Mutating a nanobody against a bacterial TetR family transcriptional regulator

The target is a bacterial transcriptional regulator of the TetR family: MSPRTRIIDAAKTVFRRQGFRRSSIEQAAEAAGLTRQALYHHFKSKEALFRAVIERFYEDAFAAETAAAAAAEKAGGSLPDVIVAAVTAKLGQLAESLDGSPHVEELFSEHLAQARDLYQKYSAAHGEQLAATIARICRKQGLTLSAGMTPRDLARCVEMTINGTKSAYPAMQPAAAFLRDLEIMLRTFVAGAVSPAKPRAAKPKPAKKSTNKPVKKSTRKHLGDRK

The starting nanobody, numbered sequentially rather than by an antibody scheme: QVQLVESGGGVVQPGRSLRLSCAASGFTFSYSLMGWYRQAPGKQRELVASILPTSSLAYYADSVKGRFTISRDNSKNTMYLQMNSLKPEDTAVYYCAKINLKNENESPSVWGQGTQVTVSS

The predicted pose of the binder on its target:
Amino acid sequence: MSPRTRIIDAAKTVFRRQGFRRSSIEQAAEAAGLTRQALYHHFKSKEALFRAVIERFYEDAFAAETAAAAAAEKAGGSLPDVIVAAVTAKLGQLAESLDGSPHVEELFSEHLAQARDLYQKYSAAHGEQLAATIARICRKQGLTLSAGMTPRDLARCVEMTINGTKSAYPAMQPAAAFLRDLEIMLRTFVAGAVSPAKPRAAKPKPAKKSTNKPVKKSTRKHLGDRK
Amino acid sequence: QVQLVESGGGVVQPGRSLRLSCAASGFTFSYSLMGWYRQAPGKQRELVASILPTSSLAYYADSVKGRFTISRDNSKNTMYLQMNSLKPEDTAVYYCAKINLKNENESPSVWGQGTQVTVSS
Repeated sequence: MSPRTRIIDAAKTVFRRQGFRRSSIEQAAEAAGLTRQALYHHFKSKEALFRAVIERFYEDAFAAETAAAAAAEKAGGSLPDVIVAAVTAKLGQLAESLDGSPHVEELFSEHLAQARDLYQKYSAAHGEQLAATIARICRKQGLTLSAGMTPRDLARCVEMTINGTKSAYPAMQPAAAFLRDLEIMLRTFVAGAVSPAKPRAAKPKPAKKSTNKPVKKSTRKHLGDRK
Repeated sequence: QVQLVESGGGVVQPGRSLRLSCAASGFTFSYSLMGWYRQAPGKQRELVASILPTSSLAYYADSVKGRFTISRDNSKNTMYLQMNSLKPEDTAVYYCAKINLKNENESPSVWGQGTQVTVSS
């Protein structure tokens, strides 16, 4: 483990325990088993150290989401299974990072003050990765998305579902109830967004090349009425 | 502190069933990937089954597919392994584990103490 990683791990614990305002470089150095001078070689300020902790959190959440999606695929999971697994793992990183902290509101406020660019970067990366995962699973499992919907549209709807469920459960608590409702909403919504492709009959027989002219009538533009 | 406590092991005849339980504490169980591992004498620990945090979706080793069922009750912070049609080769110490998704290998981050399962005539 590198000295930088050791410092970030220690600082994460200090910030969670004491909040941003009451934490110091000296406390992080002590927790890391380093002198203040050795820590200062890596991080020039408490703000720089806090920013590094936030970046590490986003990287860990991204990795956990990716690993959970892969685990769900390995287990033969449906698209809803993969999405629920990925989302739950990401949210679990947040829950573990803040578990037991009396300073959650201060830490959230400060992360936006110190690391808004990181929030924007990782939010965009998450959206892209989720869309790529959806596209891959749809290809692998023979699924099509509802009329006009792209994988990016579905990924955006997943994020809106997460945010909506968080509004009903402050701090994502109680965790079992929060996750139950989130899973219900995600599975219902995703099931409505996909359809399985029908299997075709046995592979096409080799046939002599037809010399028939193409169909004399093109596809009509007339759309059927809906009731 | 994270703790995992297994129970339900014992000695049974081939073809019988056992149900293992794992009581978890000290972490948010509902968010965690959990698994059962086993270690036969002279062998390395191997993954038997794992279960995703909020669904019944599970992975099974080929040697136990169709015979073992993993499940969880997030409201009780408990995971289960139903072992049917037990064979002598299932004899092992069975461990409950919290699997760390941040590692490339999905290696367990925390282990229980284990519970012995012995299948013999």

Every structure and outcome here reflects how a prediction model sees the interface, and none comes from an experiment.

1. The first trial mutates the binder's serine 32 to tyrosine in CDR1 and threonine 54 to proline in CDR2. Ser32 has no steady contact, while Thr54 rests against target Glu183. Predicted binding is much stronger, and both mutations are kept. Pro54 lies against target Val84, Thr88, Leu179 and Glu183, and the neighbouring binder Ser55 gains a hydrogen bond to Glu183. Tyr32 only grazes target Gly92 and Glu96. The rigid, nonpolar proline ring probably suits this helical patch, although the two mutations cannot be credited separately.

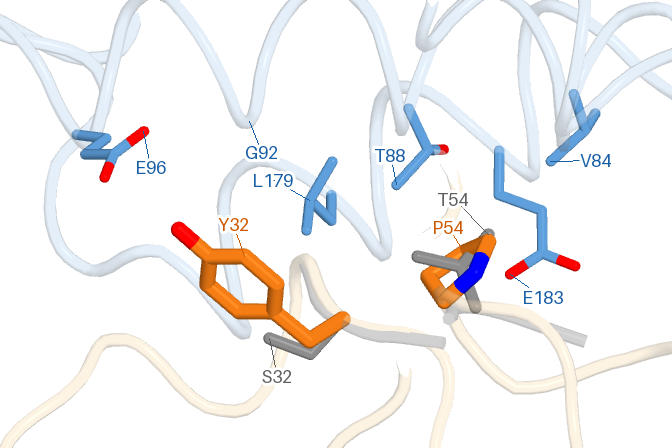
Threonine 54 to proline and serine 32 to tyrosine, with old side chains gray, new ones orange, and target residues including Val84, Thr88, Glu96 and Leu179 blue. The close-ups each come from a single predicted structure, whose polar contacts are dashed; the text counts only contacts that most of the models share.

2. Proline 54 goes to histidine, and leucine 101 to isoleucine in CDR3. Pro54 covers the patch around target Val84, and Leu101 touches target Ala67 and Ala68. The pair is predicted to be severely damaging relative to the best design so far. The model cannot place this binder reliably, so there are no contacts to explain why.

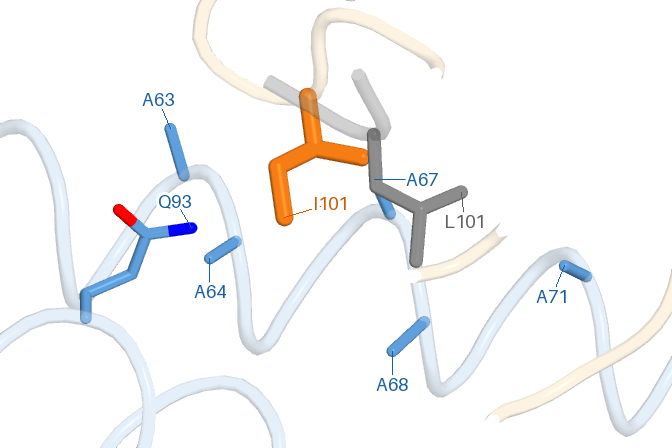
Leucine 101 to isoleucine, near target Ala64, Ala67, Ala68 and Ala71.

3. This trial changes tyrosine 31 to leucine, leucine 52 to isoleucine, proline 53 to asparagine and proline 54 to methionine. Tyr31, in CDR1, sits among target Thr88, Leu91, Gly92, Ala95 and Leu179. In CDR2, Leu52 meets target Ala71 and Ala72, and both prolines touch Thr88. By the model, the variant is far less likely to bind. The binder shifts, Leu31 misses target Leu91 and Ala95, and Met54 misses Val84. Asn53 forms hydrogen bonds to target Ala85 and Thr88, but these apparently cannot repay the lost packing and loop rigidity.

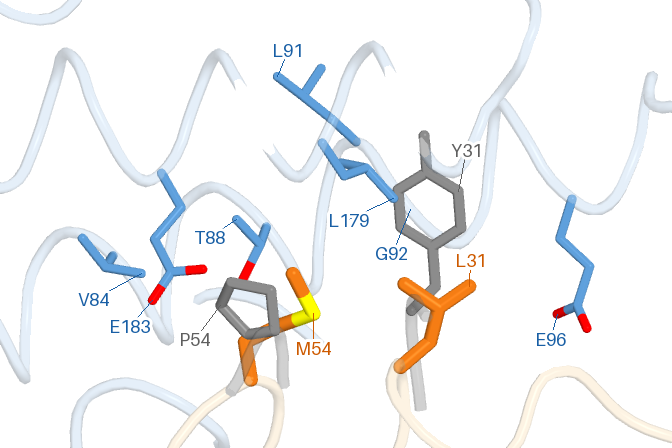
Tyrosine 31 to leucine and proline 54 to methionine, with target Val84, Thr88, Leu91 and Leu179.

4. Leucine 52 is changed to phenylalanine and asparagine 105 to glycine. Leu52 lies on target Ala71 and Ala72, whereas Asn105 in CDR3 has no steady partner. The change is predicted to be advantageous, and this becomes the best design so far. Phe52 keeps both alanines and takes over target Ala75 from binder Leu57, while Gly105 makes no steady contact. Alanines leave a shallow nonpolar surface on a helix, which a flat ring plausibly covers well, though the glycine may also contribute.

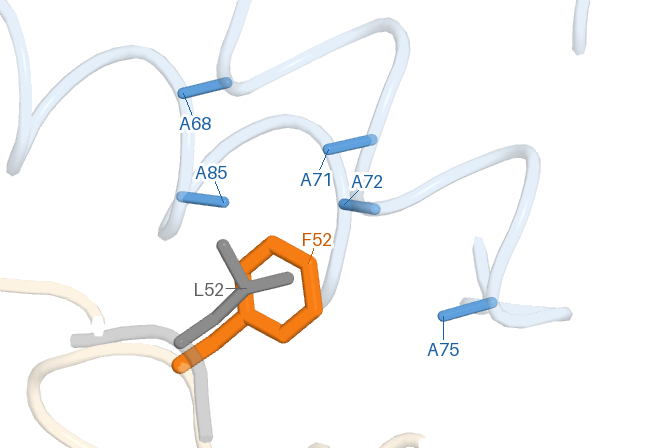
Leucine 52 to phenylalanine, beside target Ala71, Ala72 and Ala75.

5. The mutations are tyrosine 31 to phenylalanine, tyrosine 32 to phenylalanine, phenylalanine 52 to tryptophan and lysine 102 to valine. On the target, Tyr31 occupies the Leu91 site, Tyr32 brushes Gly92 and Glu96, Phe52 covers the alanines, and Lys102 of CDR3 touches Ala64. Predicted binding is weaker. Phe31 reaches target Met172 and Phe178 but leaves Thr88, Trp52 trades target Ala75 for Ala85, and binder Ser55 loses its hydrogen bond. The added nonpolar contacts seem to come at the expense of the existing fit.

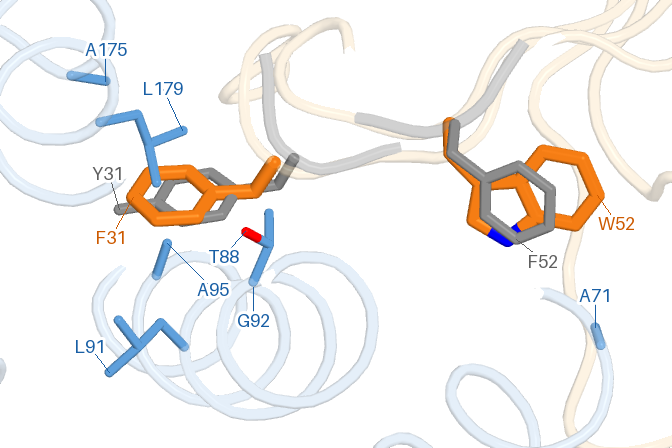
Tyrosine 31 to phenylalanine and phenylalanine 52 to tryptophan, with target Ala71, Thr88, Leu91 and Leu179.

6. Next come serine 30 to threonine, serine 55 to glutamate, leucine 57 to lysine and lysine 102 to arginine. Ser30 skims the target near Ala175, Ser55 bonds to target Glu183, Leu57 touches target Ala72, Gly77 and Asp81, and Lys102 meets target Ala64. Together they are predicted to destabilize the complex greatly. Glu55 hardly reaches Glu183, and Lys57 retains only Asp81. Placing one carboxylate beside another is a likely cost, and a new salt bridge from Arg102 to target Asp60 does not rescue the design.

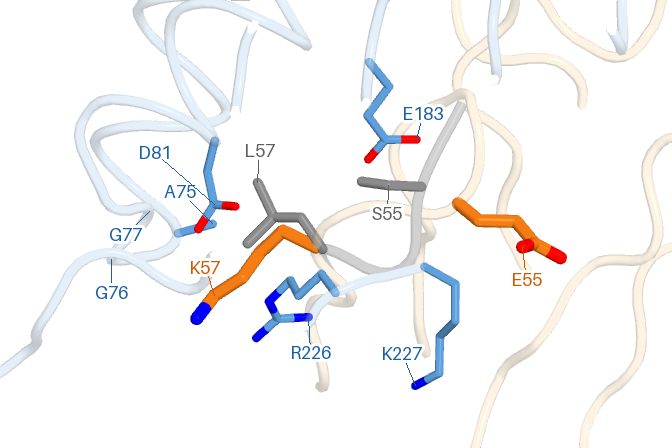
Leucine 57 to lysine and serine 55 to glutamate, near target Gly77, Asp81 and Glu183.

7. Tyrosine 31 is mutated to asparagine and tyrosine 59 to leucine. Tyr31 spans target Leu91 and Leu179, while Tyr59 in CDR2 just reaches target Ala75. The model finds binding far less likely and offers no dependable arrangement of the complex. Losing a large ring from a mostly nonpolar site is a reasonable suspect, but no contacts confirm it.

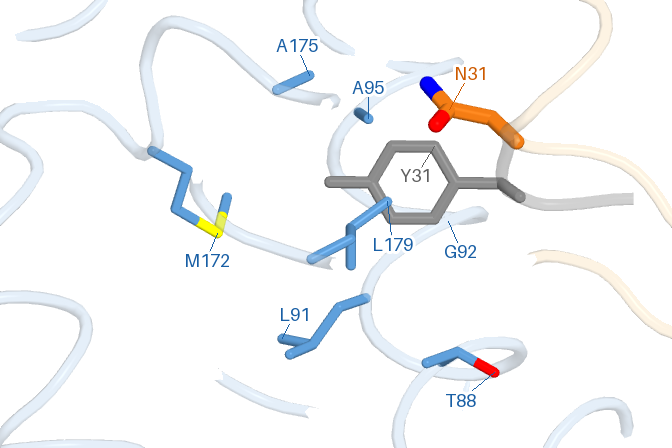
Tyrosine 31 to asparagine, among target Thr88, Leu91, Ala95 and Leu179.

8. This trial pairs phenylalanine 52 to tyrosine with serine 55 to histidine. Phe52 covers target Ala71, Ala72 and Ala75, and Ser55 bonds to target Glu183. Predicted binding is much weaker. Yet Tyr52 keeps those alanines and adds a hydrogen bond to the Ala71 backbone, and His55 still bonds to Glu183. The contacts do not explain the result, though stripping water from the new hydroxyl may be costly.

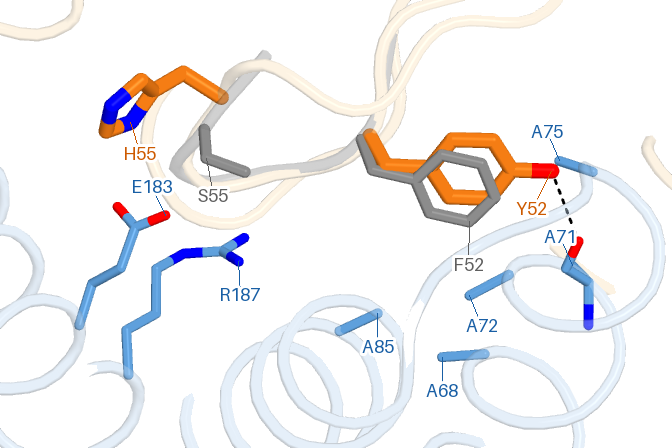
Phenylalanine 52 to tyrosine and serine 55 to histidine, with target Ala71, Ala72, Ala75 and Glu183.

9. Proline 54 goes to asparagine and tyrosine 59 to leucine. Pro54 sits on target Val84, Thr88, Leu179 and Glu183, and Tyr59 grazes target Ala75. The combination is predicted to be damaging. Leu59 settles on target Lys74 and Ala75, but Asn54 only brushes target Asp81, Glu183 and Arg187, and binder Ser55 loses its hydrogen bond. A polar amide is probably a poor substitute for proline on this patch.

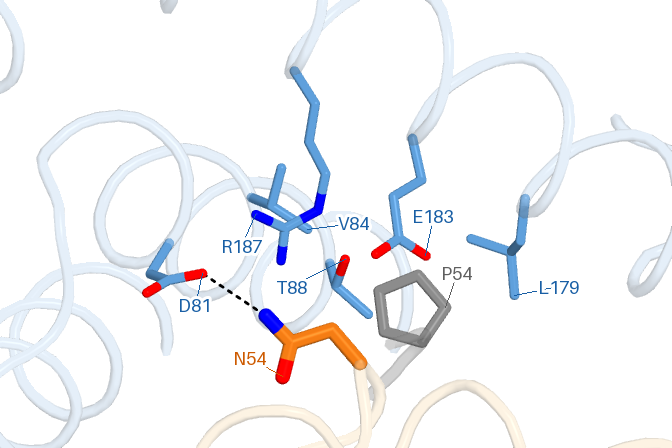
Proline 54 to asparagine, near target Val84, Thr88, Leu179 and Glu183.

10. Both mutations are in CDR1: serine 30 to phenylalanine and tyrosine 31 to phenylalanine. Ser30 lightly touches target Thr88, Ala175, Ala176 and Leu179, next to where Tyr31 meets target Thr88 and Leu91. The variant is less likely to bind, by the model. Phe30 lies against Ala175, Ala176 and Leu179, but Phe31 leaves Thr88 and the bond from binder Ser55 disappears. Trial 5 shows the same two losses, suggesting that the tyrosine hydroxyl helps seat the binder.

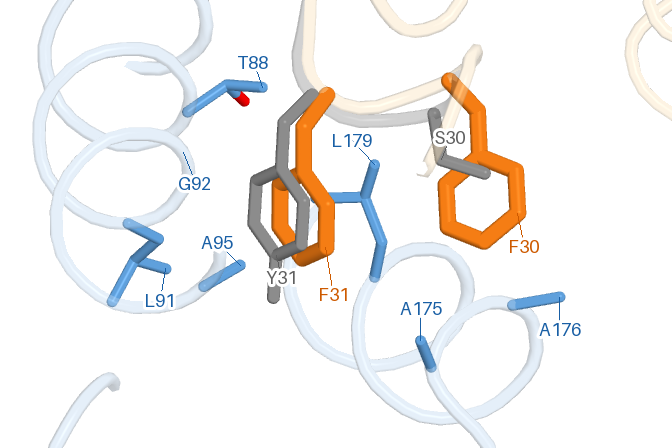
Tyrosine 31 to phenylalanine and serine 30 to phenylalanine, with target Thr88, Leu91, Ala175 and Leu179.

11. This trial changes threonine 28 to isoleucine and leucine 33 to lysine in CDR1, with asparagine 100 to serine and asparagine 103 to serine in CDR3. Thr28 grazes target Ala175, and the others have no steady contact. The set is predicted to stabilize the complex, and all four are carried forward. Ile28 rests on target Ala95 and Asp99, Ser103 brushes target Ala67, and Lys33 and Ser100 remain without partners. Binder Ser30 settles on Ala175, while binder Tyr32 and Ser56 gain hydrogen bonds to target Glu96 and Glu183, respectively. Isoleucine may extend the nonpolar surface beside binder Tyr31, but its effect is not isolated.

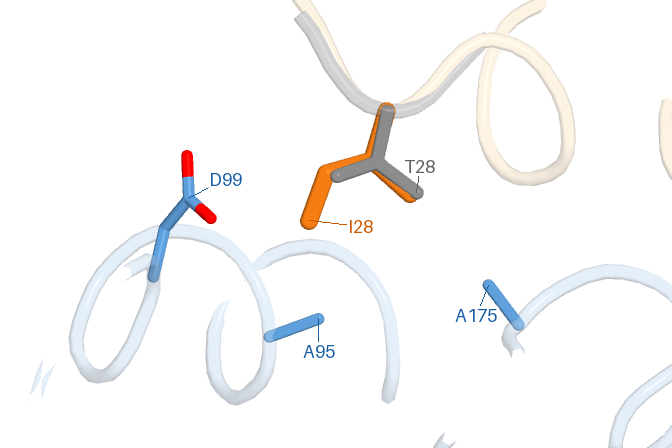
Threonine 28 to isoleucine, with target Ala95, Asp99 and Ala175.

12. Serine 30 is mutated to tryptophan and proline 54 to tryptophan. Ser30 touches target Ala175, and Pro54 covers the patch around target Val84 and Thr88. Against the best design so far, predicted binding is far weaker. Both new rings reach target Arg180, but Trp54 misses Val84 and Thr88, binder Ile28 loses its contacts, and binder Tyr31 leaves Thr88. The tryptophans are probably too bulky to let their neighbours sit closely.

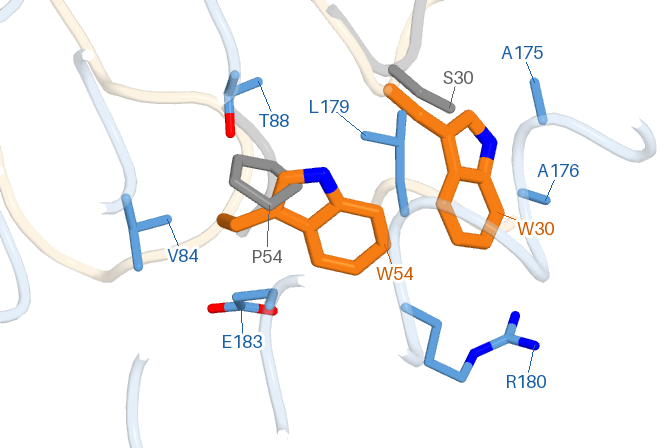
Proline 54 to tryptophan and serine 30 to tryptophan, near target Val84, Ala176, Leu179 and Arg180.

13. Tyrosine 31 to asparagine is now combined with serine 55 to valine. Tyr31 fills the site around target Leu91, and Ser55 bonds to target Glu183. The pair is predicted to be highly damaging. As in trial 7, no reliable placement emerges. Chemistry suggests two costs, since asparagine lacks the ring's surface and valine has no hydroxyl to offer the glutamate.

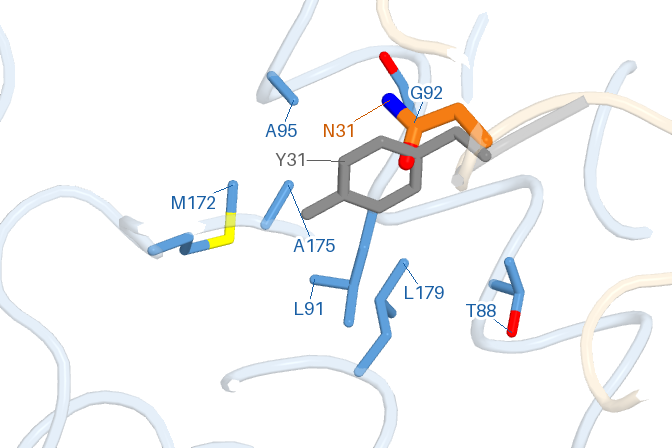
Tyrosine 31 to asparagine, with the variant laid onto the earlier design's pose beside target Thr88, Leu91, Ala95 and Leu179.

14. The mutations are tyrosine 31 to isoleucine and proline 53 to phenylalanine. Both old residues touch target Thr88, and Tyr31 also reaches target Leu91, Gly92, Ala95 and Leu179. Binding becomes much less likely in the model. Ile31 lacks Leu91 and Ala95, Phe53 meets target Thr88 and Ala89, and the binder shifts so that its Pro54 leaves Thr88. Too little bulk at one position and too much at the other may together unseat the loops.

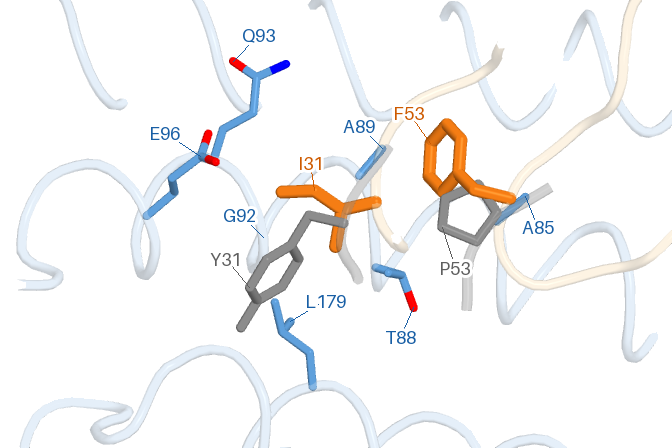
Tyrosine 31 to isoleucine and proline 53 to phenylalanine, with target Thr88, Ala89, Gly92 and Leu179.

15. Isoleucine 28 goes to valine and phenylalanine 52 to tyrosine. Ile28 touches target Ala95 and Asp99, and Phe52 lies on target Ala71, Ala72 and Ala75. A large destabilization is predicted. The shorter Val28 merely skims target Ala175. Tyr52 again bonds to the Ala71 backbone, and binder Leu101 loses its contact with that alanine. Taken with trial 8, this suggests that a hydroxyl suits the alanine surface poorly, although neither trial tests it alone.

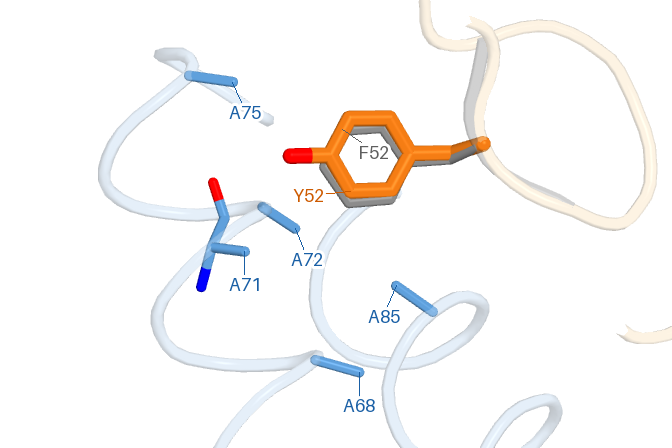
Phenylalanine 52 to tyrosine, beside target Ala68, Ala71, Ala72 and Ala75.

16. This trial takes phenylalanine 52 to isoleucine and proline 54 to glycine. The old residues cover the target's alanine surface and its Val84 patch, respectively. Predicted binding is much weaker. Ile52 falls short of target Ala75, and Gly54 offers only a backbone hydrogen bond to target Arg187. The binder shifts, and its Ile28 and Ser30 lose their packing. Glycine probably loosens the loop as well as emptying the patch.

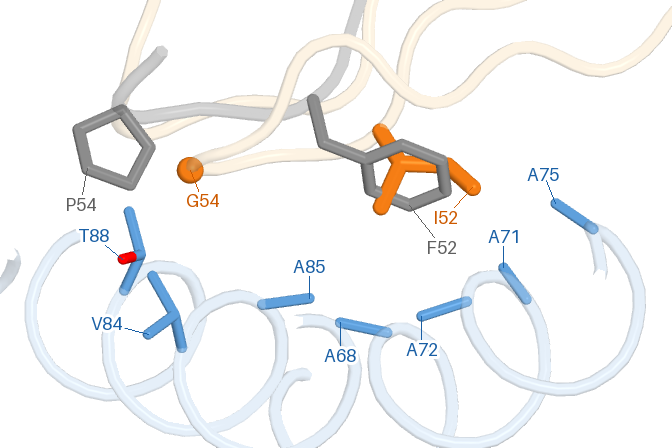
Phenylalanine 52 to isoleucine and proline 54 to glycine, with target Ala71, Ala75, Val84 and Thr88.

17. The mutations are proline 54 to threonine, serine 56 to asparagine, lysine 102 to arginine and glycine 105 to asparagine. Pro54 holds the target's Val84 patch, Ser56 bonds to target Glu183 and Arg187, Lys102 grazes target Ala67, and Gly105 has no steady partner. The set is predicted to be damaging. Arg102 gains a salt bridge to target Asp60 and a hydrogen bond to target Gln93. However, Thr54 keeps only Glu183, Asn56 scarcely reaches Arg187, and binder Ser55 loses its bond. The losses in CDR2 appear to outweigh the gains in CDR3.

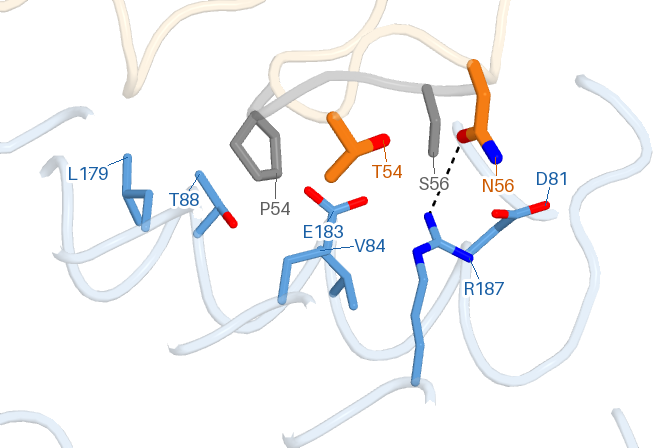
Proline 54 to threonine and serine 56 to asparagine, near target Val84, Thr88, Glu183 and Arg187.

The best design overall comes from trial 11 and also carries the mutations of trials 1 and 4. Its predicted binding is far stronger than that of the starting nanobody, and the model is confident in its interface.

Its sequence is: QVQLVESGGGVVQPGRSLRLSCAASGFIFSYYKMGWYRQAPGKQRELVASIFPPSSLAYYADSVKGRFTISRDNSKNTMYLQMNSLKPEDTAVYYCAKISLKSEGESPSVWGQGTQVTVSS

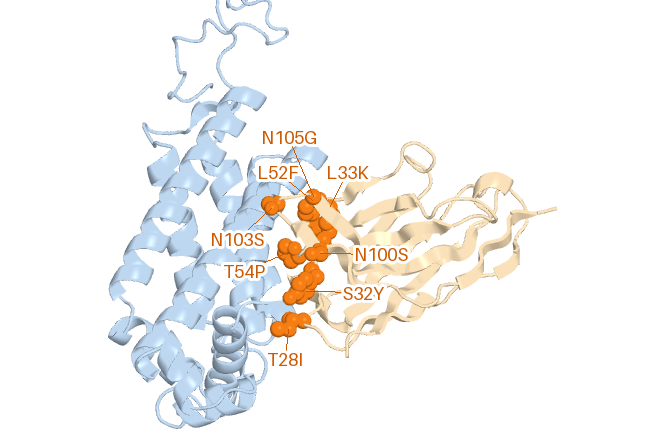
The whole final complex, with the target pale blue, the binder pale orange, and side chains that differ from the start as orange spheres.

Against this target, the predictions favor closely sized, largely nonpolar side chains from CDR1 and CDR2 lying on the helices. Because mutations always come in groups, each preference is an inference. Binder position 31 favors tyrosine, reaching between target Thr88, Leu91, Ala95 and Leu179. Position 52 favors phenylalanine across target Ala71, Ala72 and Ala75. Positions 53 and 54 favor compact, rigid prolines on target Thr88, with the second also covering Val84 and Leu179.

Around this core, the model favors small hydroxyl side chains at binder positions 55 and 56 for target Glu183 and Arg187, tyrosine at 32 for target Glu96, and aliphatic side chains at 28, 57 and 101. It argues against shrinking binder Tyr31, replacing either proline, adding a hydroxyl or a larger ring at 52, placing bulky rings at 30, and setting an acid opposite target Glu183. New hydrogen bonds or salt bridges are not predicted to make up for disturbing the core.